Biochemist: The target is the phage replisome organizer protein from Lactococcus lactis: MRGDKRREEERREDKKREEETENLFDNYFQIFSEFTKGIKPQPRIDAMHEFAELSPEQRSEAITGAKNYILWYQNSGNDIKFSKNAAVFLKDMIFIDYQEIPEEQSGYDPELGF

The starting design is a 68-residue minibinder: QSILEIAKEFYEELDRQSKSEITALKKLLEQASDDDLKEILESAIGYYIDERNRARAKIRRLERKLAQ

Computed backbone of the complex, before any changes:
């Protein structure tokens, strides 16, 4: 009885963590899919695998970095086809360099993200 | 000239160099007909676009520090 109750609580907590990770990934992936919609497909499966490899802190940085990367990219005036895809962005840890918003944004603290 | 100004000038030069590479690579891409060559050129262009964006982010940080 004691071991069964403890095992069920551990399984419930693991399922909750998996659902939270899946929700965070959906938010991350939507940033890229909306950015390239109709122009460039995004590799969802590969991005999901890379996102799952990140620590919780890195997942938060990845979401912030993705939002900022798109703003920096849009300011660059370059064709969207040259942008990094959602999987490469994580695999190469590109988000580390994108924790600040572009100068033209209206007063958000870049350390807090978008 | 301060250390912050020297660092800012360094990243401004990296930004200019990356822009020049992007321009040259885009001209080569226009001439390319081979799909593997196009992919290599597009990857190189993406590399220099990213280098520019990172340099500009560092310039922005340095400008904020210079304004303090």

How does it sit on the target?

Structural biologist: It has no reliably predicted placement. All the structures and binding effects here come from computation rather than measurement. Each design is compared with the parent, meaning the best design so far.

Biochemist: Is binding gained or reduced with arginine in place of the binder's Gly46?

Structural biologist: Neither; predicted binding is about the same. This puts a long, positive side chain on the binder's second helix, but the placement stays uncertain, so I can't assign it a partner. The parent stays.

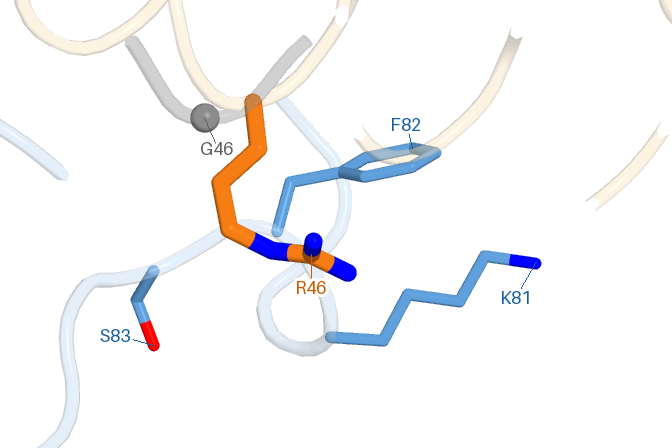
Arginine in place of Gly46 near target Lys81, Phe82 and Ser83, with the old side chain gray, the new one orange and target residues blue. The close-ups each come from a single predicted structure, whose polar contacts are dashed; only those that persist from model to model count as bonds in the text.

Biochemist: What's phenylalanine in place of Ile45, on the same helix, likely to do to binding?

Structural biologist: Likely diminish it, so we keep isoleucine. The ring is bulkier, but with neither version confidently placed, contacts can't explain the loss.

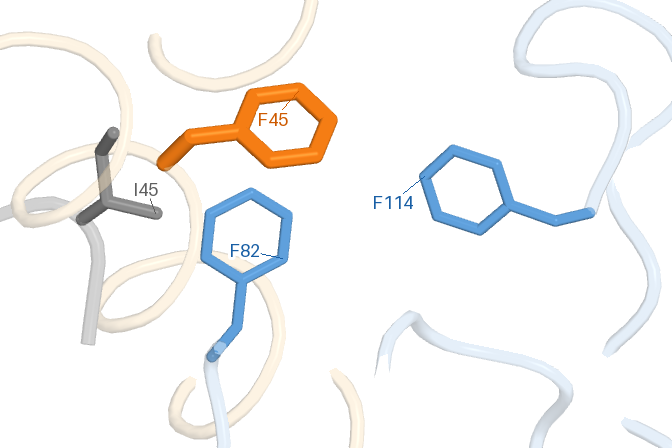
Phenylalanine in place of Ile45, with target Phe82 and Phe114.

Biochemist: How does glutamine in place of Arg56 affect the bound state?

Structural biologist: Its predicted stability is essentially unaltered. The shorter, neutral side chain rests against the target's Trp72, where the parent has no dependable contact, but that isn't enough to carry it forward.

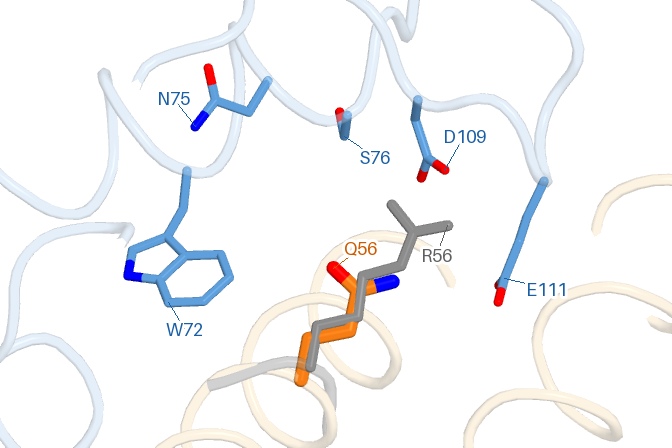
Glutamine in place of Arg56, with target Trp72, Asn75, Ser76, Asp109 and Glu111.

Biochemist: Does leucine in place of Asp50 weaken or strengthen the binder's grip?

Structural biologist: It strengthens it greatly in the prediction. The binder now has a defined pose, with Leu50, on the second helix, nestled against the target's Tyr69, Lys84 and Ile94. A ring, a lysine's carbon chain and an aliphatic side chain make a greasy patch, which probably welcomes leucine but makes shedding water costly for aspartate. This becomes the parent.

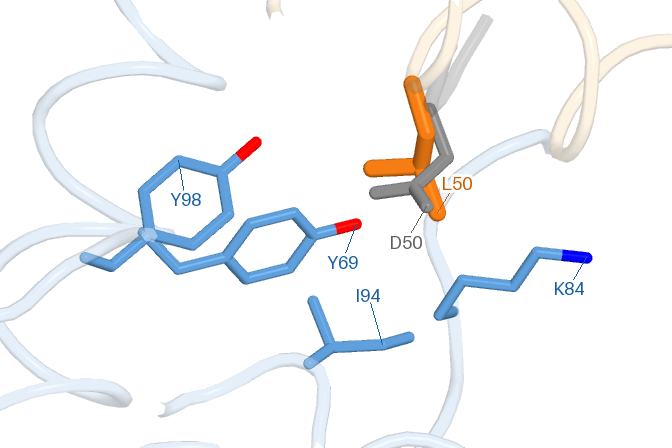
Leucine in place of Asp50, with target Tyr69, Lys84, Ile94 and Tyr98.

Biochemist: Would you estimate that methionine in place of Arg60 improves, impairs or maintains binding?

Structural biologist: It likely impairs it severely. Arg60, farther along the second helix, forms a salt bridge with Glu103 in a target loop. Methionine offers neither charge nor a hydrogen-bond donor, which may be why the pose becomes uncertain. We keep arginine.

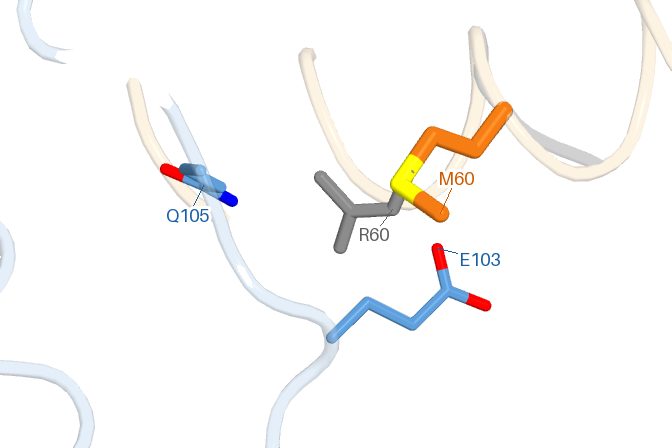
Methionine in place of Arg60, laid onto the parent's pose, with target Glu103 and Gln105.

Biochemist: What's your best estimate for methionine in place of Arg54 together with tyrosine in place of Arg64?

Structural biologist: Binding weakens sharply, by this estimate. In the parent, Arg54 pairs with the target's Asp97 and Arg64 with its Glu103. Both salt bridges are removed and the binder loses its defined placement, though I can't divide the blame. Neither substitution is kept.

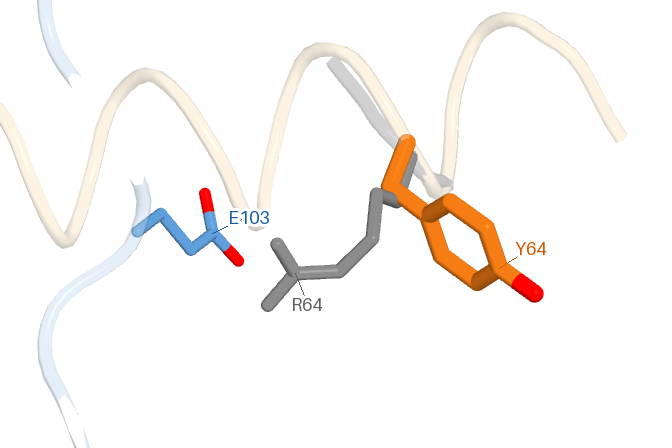
Tyrosine in place of Arg64, laid onto the parent's pose, with target Glu103.

Biochemist: Is binding gained or reduced with valine in place of both Ile45 and Arg52?

Structural biologist: Reduced, the prediction says. Val45 still touches the target's Phe82, as isoleucine does, but Val52 has no lasting partner, whereas arginine forms a salt bridge with target Asp109. The binder's Leu50 picks up target Tyr98, without rescuing the design. Either substitution could be responsible, and both are dropped.

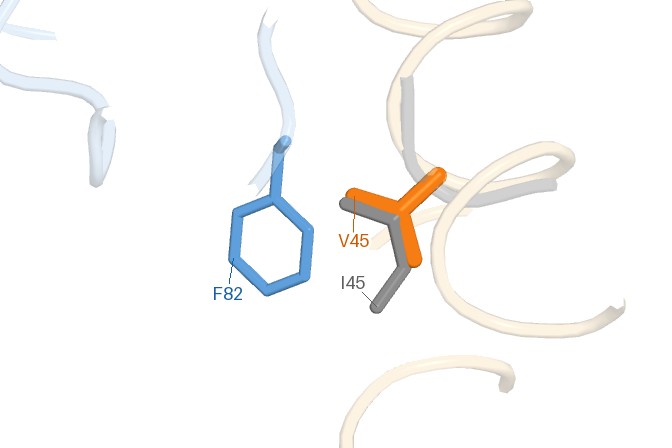
Valine in place of Ile45, with target Phe82.

Biochemist: What's aspartate in place of Asn53 likely to do?

Structural biologist: Likely diminish binding a great deal. Asn53, midway along the second helix, lies against the target's Trp72 and hydrogen-bonds to it and to Tyr98. Aspartate has a similar shape but adds a charge and loses the amide donor, and the pose becomes unreliable. This parent's arrangement apparently can't accommodate that, so asparagine stays.

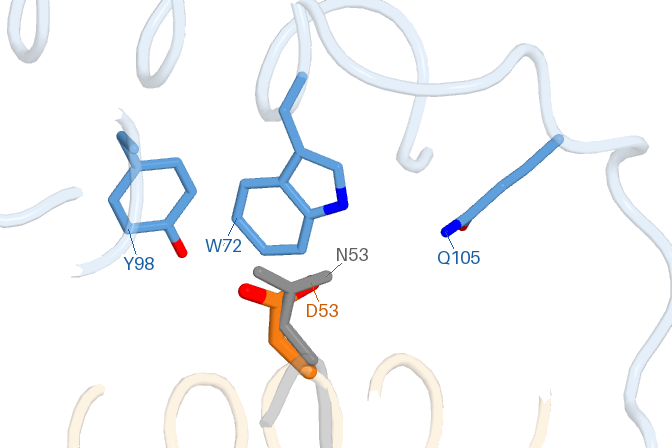
Aspartate in place of Asn53, laid onto the parent's pose, with target Trp72, Tyr98 and Gln105.

Biochemist: How would you characterise the impact of alanine in place of Ile45?

Structural biologist: The modelled bound state is strongly destabilised. Isoleucine leans on the target's Phe82; with only a methyl group there, no clear pose remains. Since phenylalanine also fared poorly in the starting design, I infer that a medium-sized aliphatic side chain fits best. The parent stays.

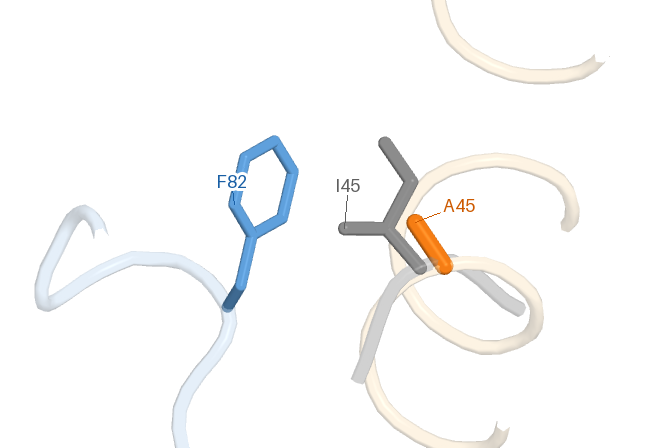
Alanine in place of Ile45, with target Phe82.

Biochemist: Does lysine in place of Arg52 loosen or tighten the grip?

Structural biologist: It loosens the predicted grip. Lysine keeps the charge, yet holds neither the salt bridge to target Asp109 nor any other persistent contact. Arginine's longer reach and forked tip may matter in this pose, and we retain it.

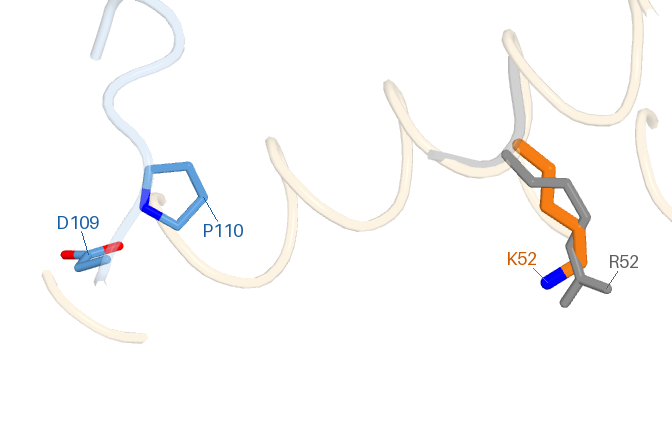
Lysine in place of Arg52, with target Asp109 and Pro110.

Biochemist: Does phenylalanine in place of Leu50 improve, impair or maintain binding?

Structural biologist: It likely impairs it badly. Leucine's fit against the target's Tyr69, Lys84 and Ile94 gives way to an uncertain pose. Being hydrophobic seems insufficient; the rigid ring is probably too large or the wrong shape. Leucine stays.

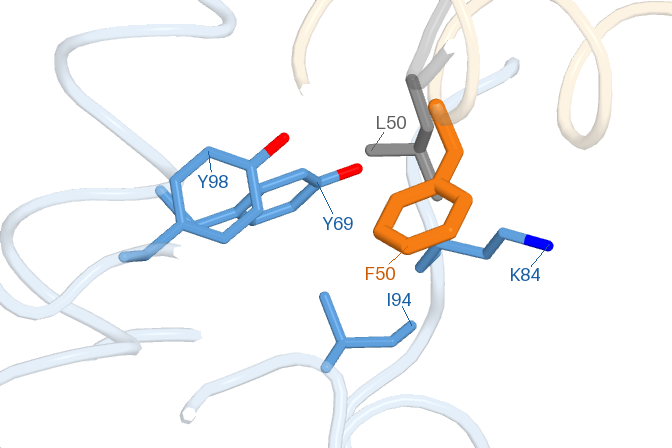
Phenylalanine in place of Leu50, with target Tyr69, Lys84, Ile94 and Tyr98.

Biochemist: What do you estimate for tyrosine in place of its neighbour, Ile49?

Structural biologist: Much weaker binding, by this estimate. Ile49 fits among the target's Trp72, Asn78 and Phe82, while the tyrosine version can't be placed with confidence. I suspect the ring crowds that space. We keep isoleucine.

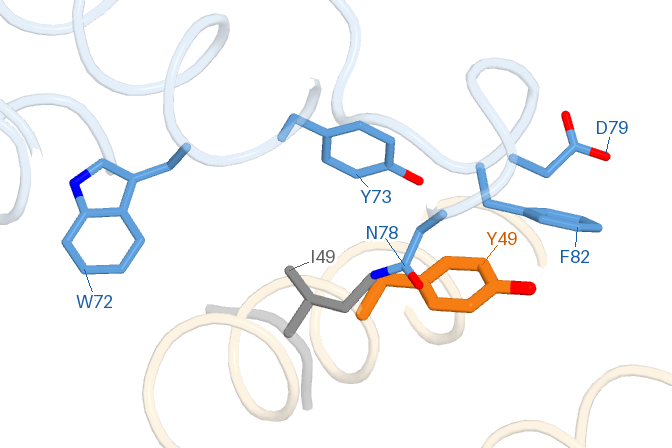
Tyrosine in place of Ile49, with target Trp72, Tyr73, Asn78, Asp79 and Phe82.

Biochemist: Is binding gained or reduced with aspartate in place of Tyr47?

Structural biologist: Gained, in the prediction. Tyrosine, on the second helix, only grazes the target's Lys84, whereas aspartate forms a salt bridge with it. The pose shifts, and the binder's Leu50 now meets target Tyr98. Lys84 seems to serve twice, offering its charged tip to Asp47 and its carbon chain to Leu50. This is the new parent.

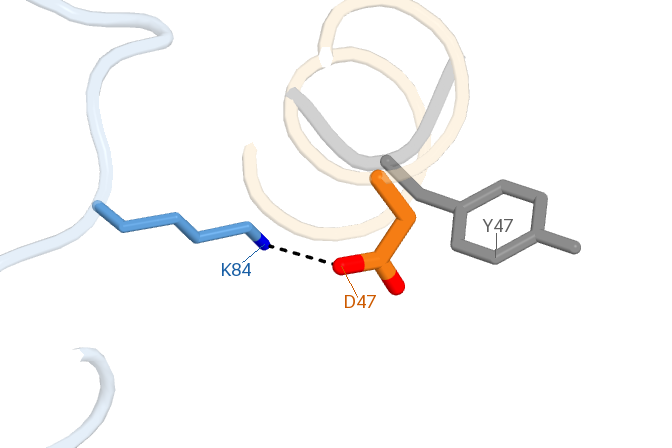
Aspartate in place of Tyr47, with target Lys84.

Biochemist: What's alanine in place of Leu50 likely to do?

Structural biologist: Likely diminish binding drastically. Leucine here touches the target's Lys84, Ile94 and Tyr98; alanine just brushes Tyr98. Extra packing between the binder's Arg54 and target Asp97 doesn't compensate. Alanine presumably underfills the patch, so leucine stays.

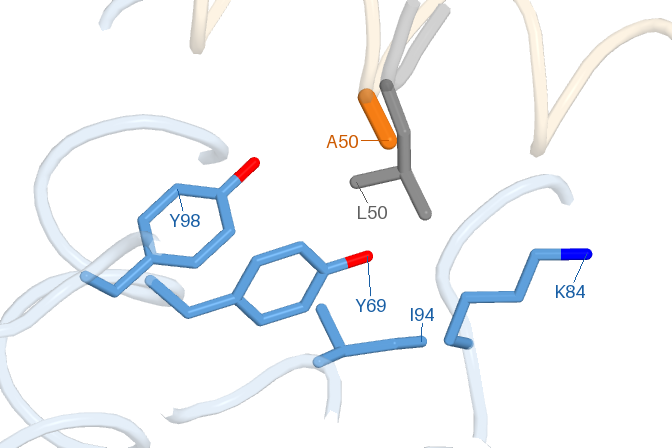
Alanine in place of Leu50, with target Tyr69, Lys84, Ile94 and Tyr98.

Biochemist: How does isoleucine in place of Arg52 affect the bound state?

Structural biologist: The computed bound state is about as stable as before. In this parent, Arg52 lies against the target's Phe114 instead of pairing with Asp109, and isoleucine does likewise, which may explain why the charge is now dispensable. Elsewhere, the binder's Ile49 trades target Phe82 for Tyr73, while its Lys19 and Arg54 gain packing on target Phe114 and Asp97, respectively. The parent stays.

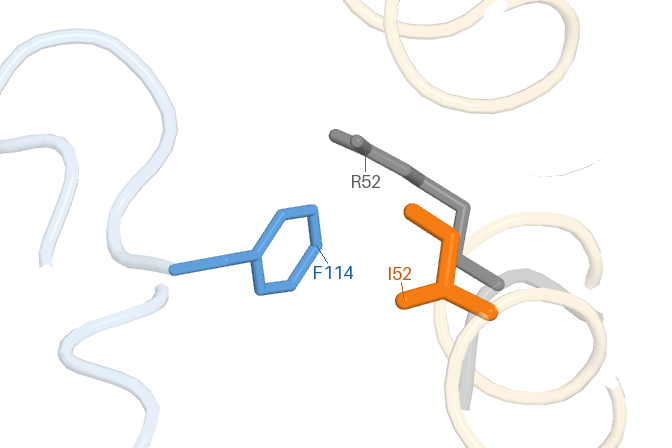
Isoleucine in place of Arg52, with target Phe114.

Biochemist: Does aspartate in place of Asn53, combined with glutamine in place of Arg60, weaken or strengthen the grip?

Structural biologist: It strengthens the predicted grip, and this becomes the parent. Asp53 loses asparagine's hydrogen bond to target Trp72, keeps the one to Tyr98, and lies against both rings. Gln60 gives up the salt bridge to target Glu103, but hydrogen-bonds to the backbone of Ile101 and Glu103 and packs against Trp72, Pro102 and Glu103. Methionine couldn't donate such bonds.

The pose shifts too. The binder's Lys26 hydrogen-bonds to target Asn78, its Arg52 meets target Ser76, and its Ile49 leaves target Trp72 and Phe82 for Tyr73. Aspartate alone at 53 fared very poorly on an earlier parent, so context appears to matter, but neither substitution can take sole credit.

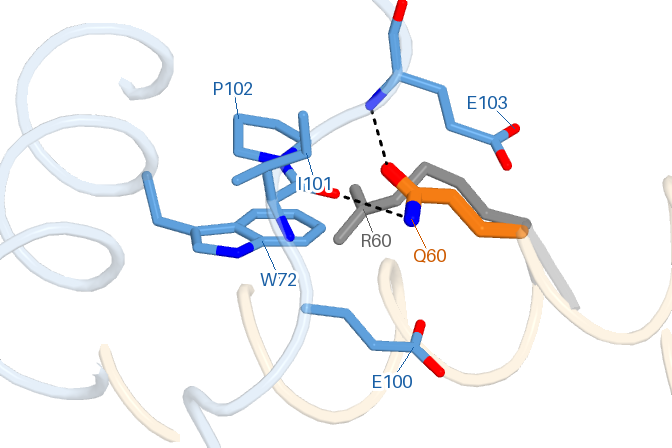
Glutamine in place of Arg60, with the parent laid onto the new pose and target Trp72, Glu100, Ile101, Pro102 and Glu103 drawn.

Biochemist: Does leucine in place of Asp47 improve, impair or maintain binding?

Structural biologist: It likely impairs it. The salt bridge to target Lys84 becomes a glancing touch, and the binder's Ser43 loses its backbone hydrogen bond to that lysine. New contacts from the binder's Lys19 to target Gly107, Leu112 and Phe114 don't make up for it. Like tyrosine, leucine lacks the negative charge that seems to suit this spot. Aspartate stays.

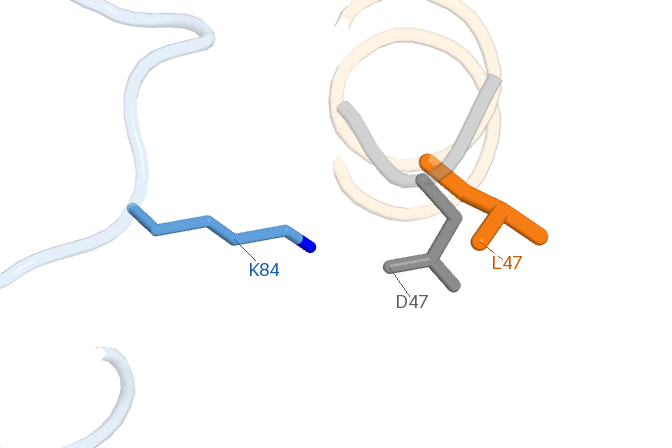
Leucine in place of Asp47, with target Lys84.

Biochemist: Which design is best overall?

Structural biologist: The one with aspartate in place of Tyr47, leucine in place of Asp50, aspartate in place of Asn53 and glutamine in place of Arg60. It has a confidently modelled interface and far better predicted binding than the start: QSILEIAKEFYEELDRQSKSEITALKKLLEQASDDDLKEILESAIGDYILERDRARAKIQRLERKLAQ

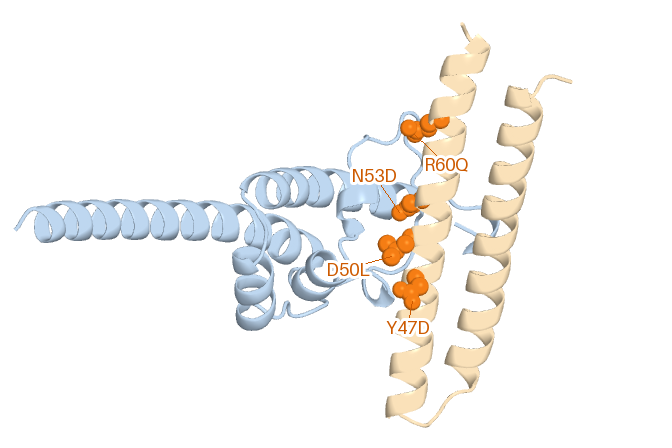
The whole final complex, with the target pale blue, the binder pale orange and side chains that differ from the start as orange spheres.

Biochemist: So what does this target want from a binder?

Structural biologist: The predictions favor a helix anchored by leucine at 50, against the target's Lys84, Ile94 and Tyr98, with aspartate at 47 pairing with Lys84. They favor isoleucine at 45, beside target Phe82, and at 49, beside target Tyr73 and Asn78. Farther along, they favor aspartate at 53 and glutamine at 60 together, lying against the target's Trp72 and hydrogen-bonding to its Tyr98 and loop backbone, respectively. Arginines at 54, 61 and 64 complement the target's Asp97, Glu100 and Glu103, though none is tested alone. What position 52 needs depends on the pose.

They disfavor aromatic rings at 45, 49 and 50, alanine at 45 or 50, aspartate at 50, hydrophobic side chains at 47, methionine at 60, and removing the charges at 54 and 64 together.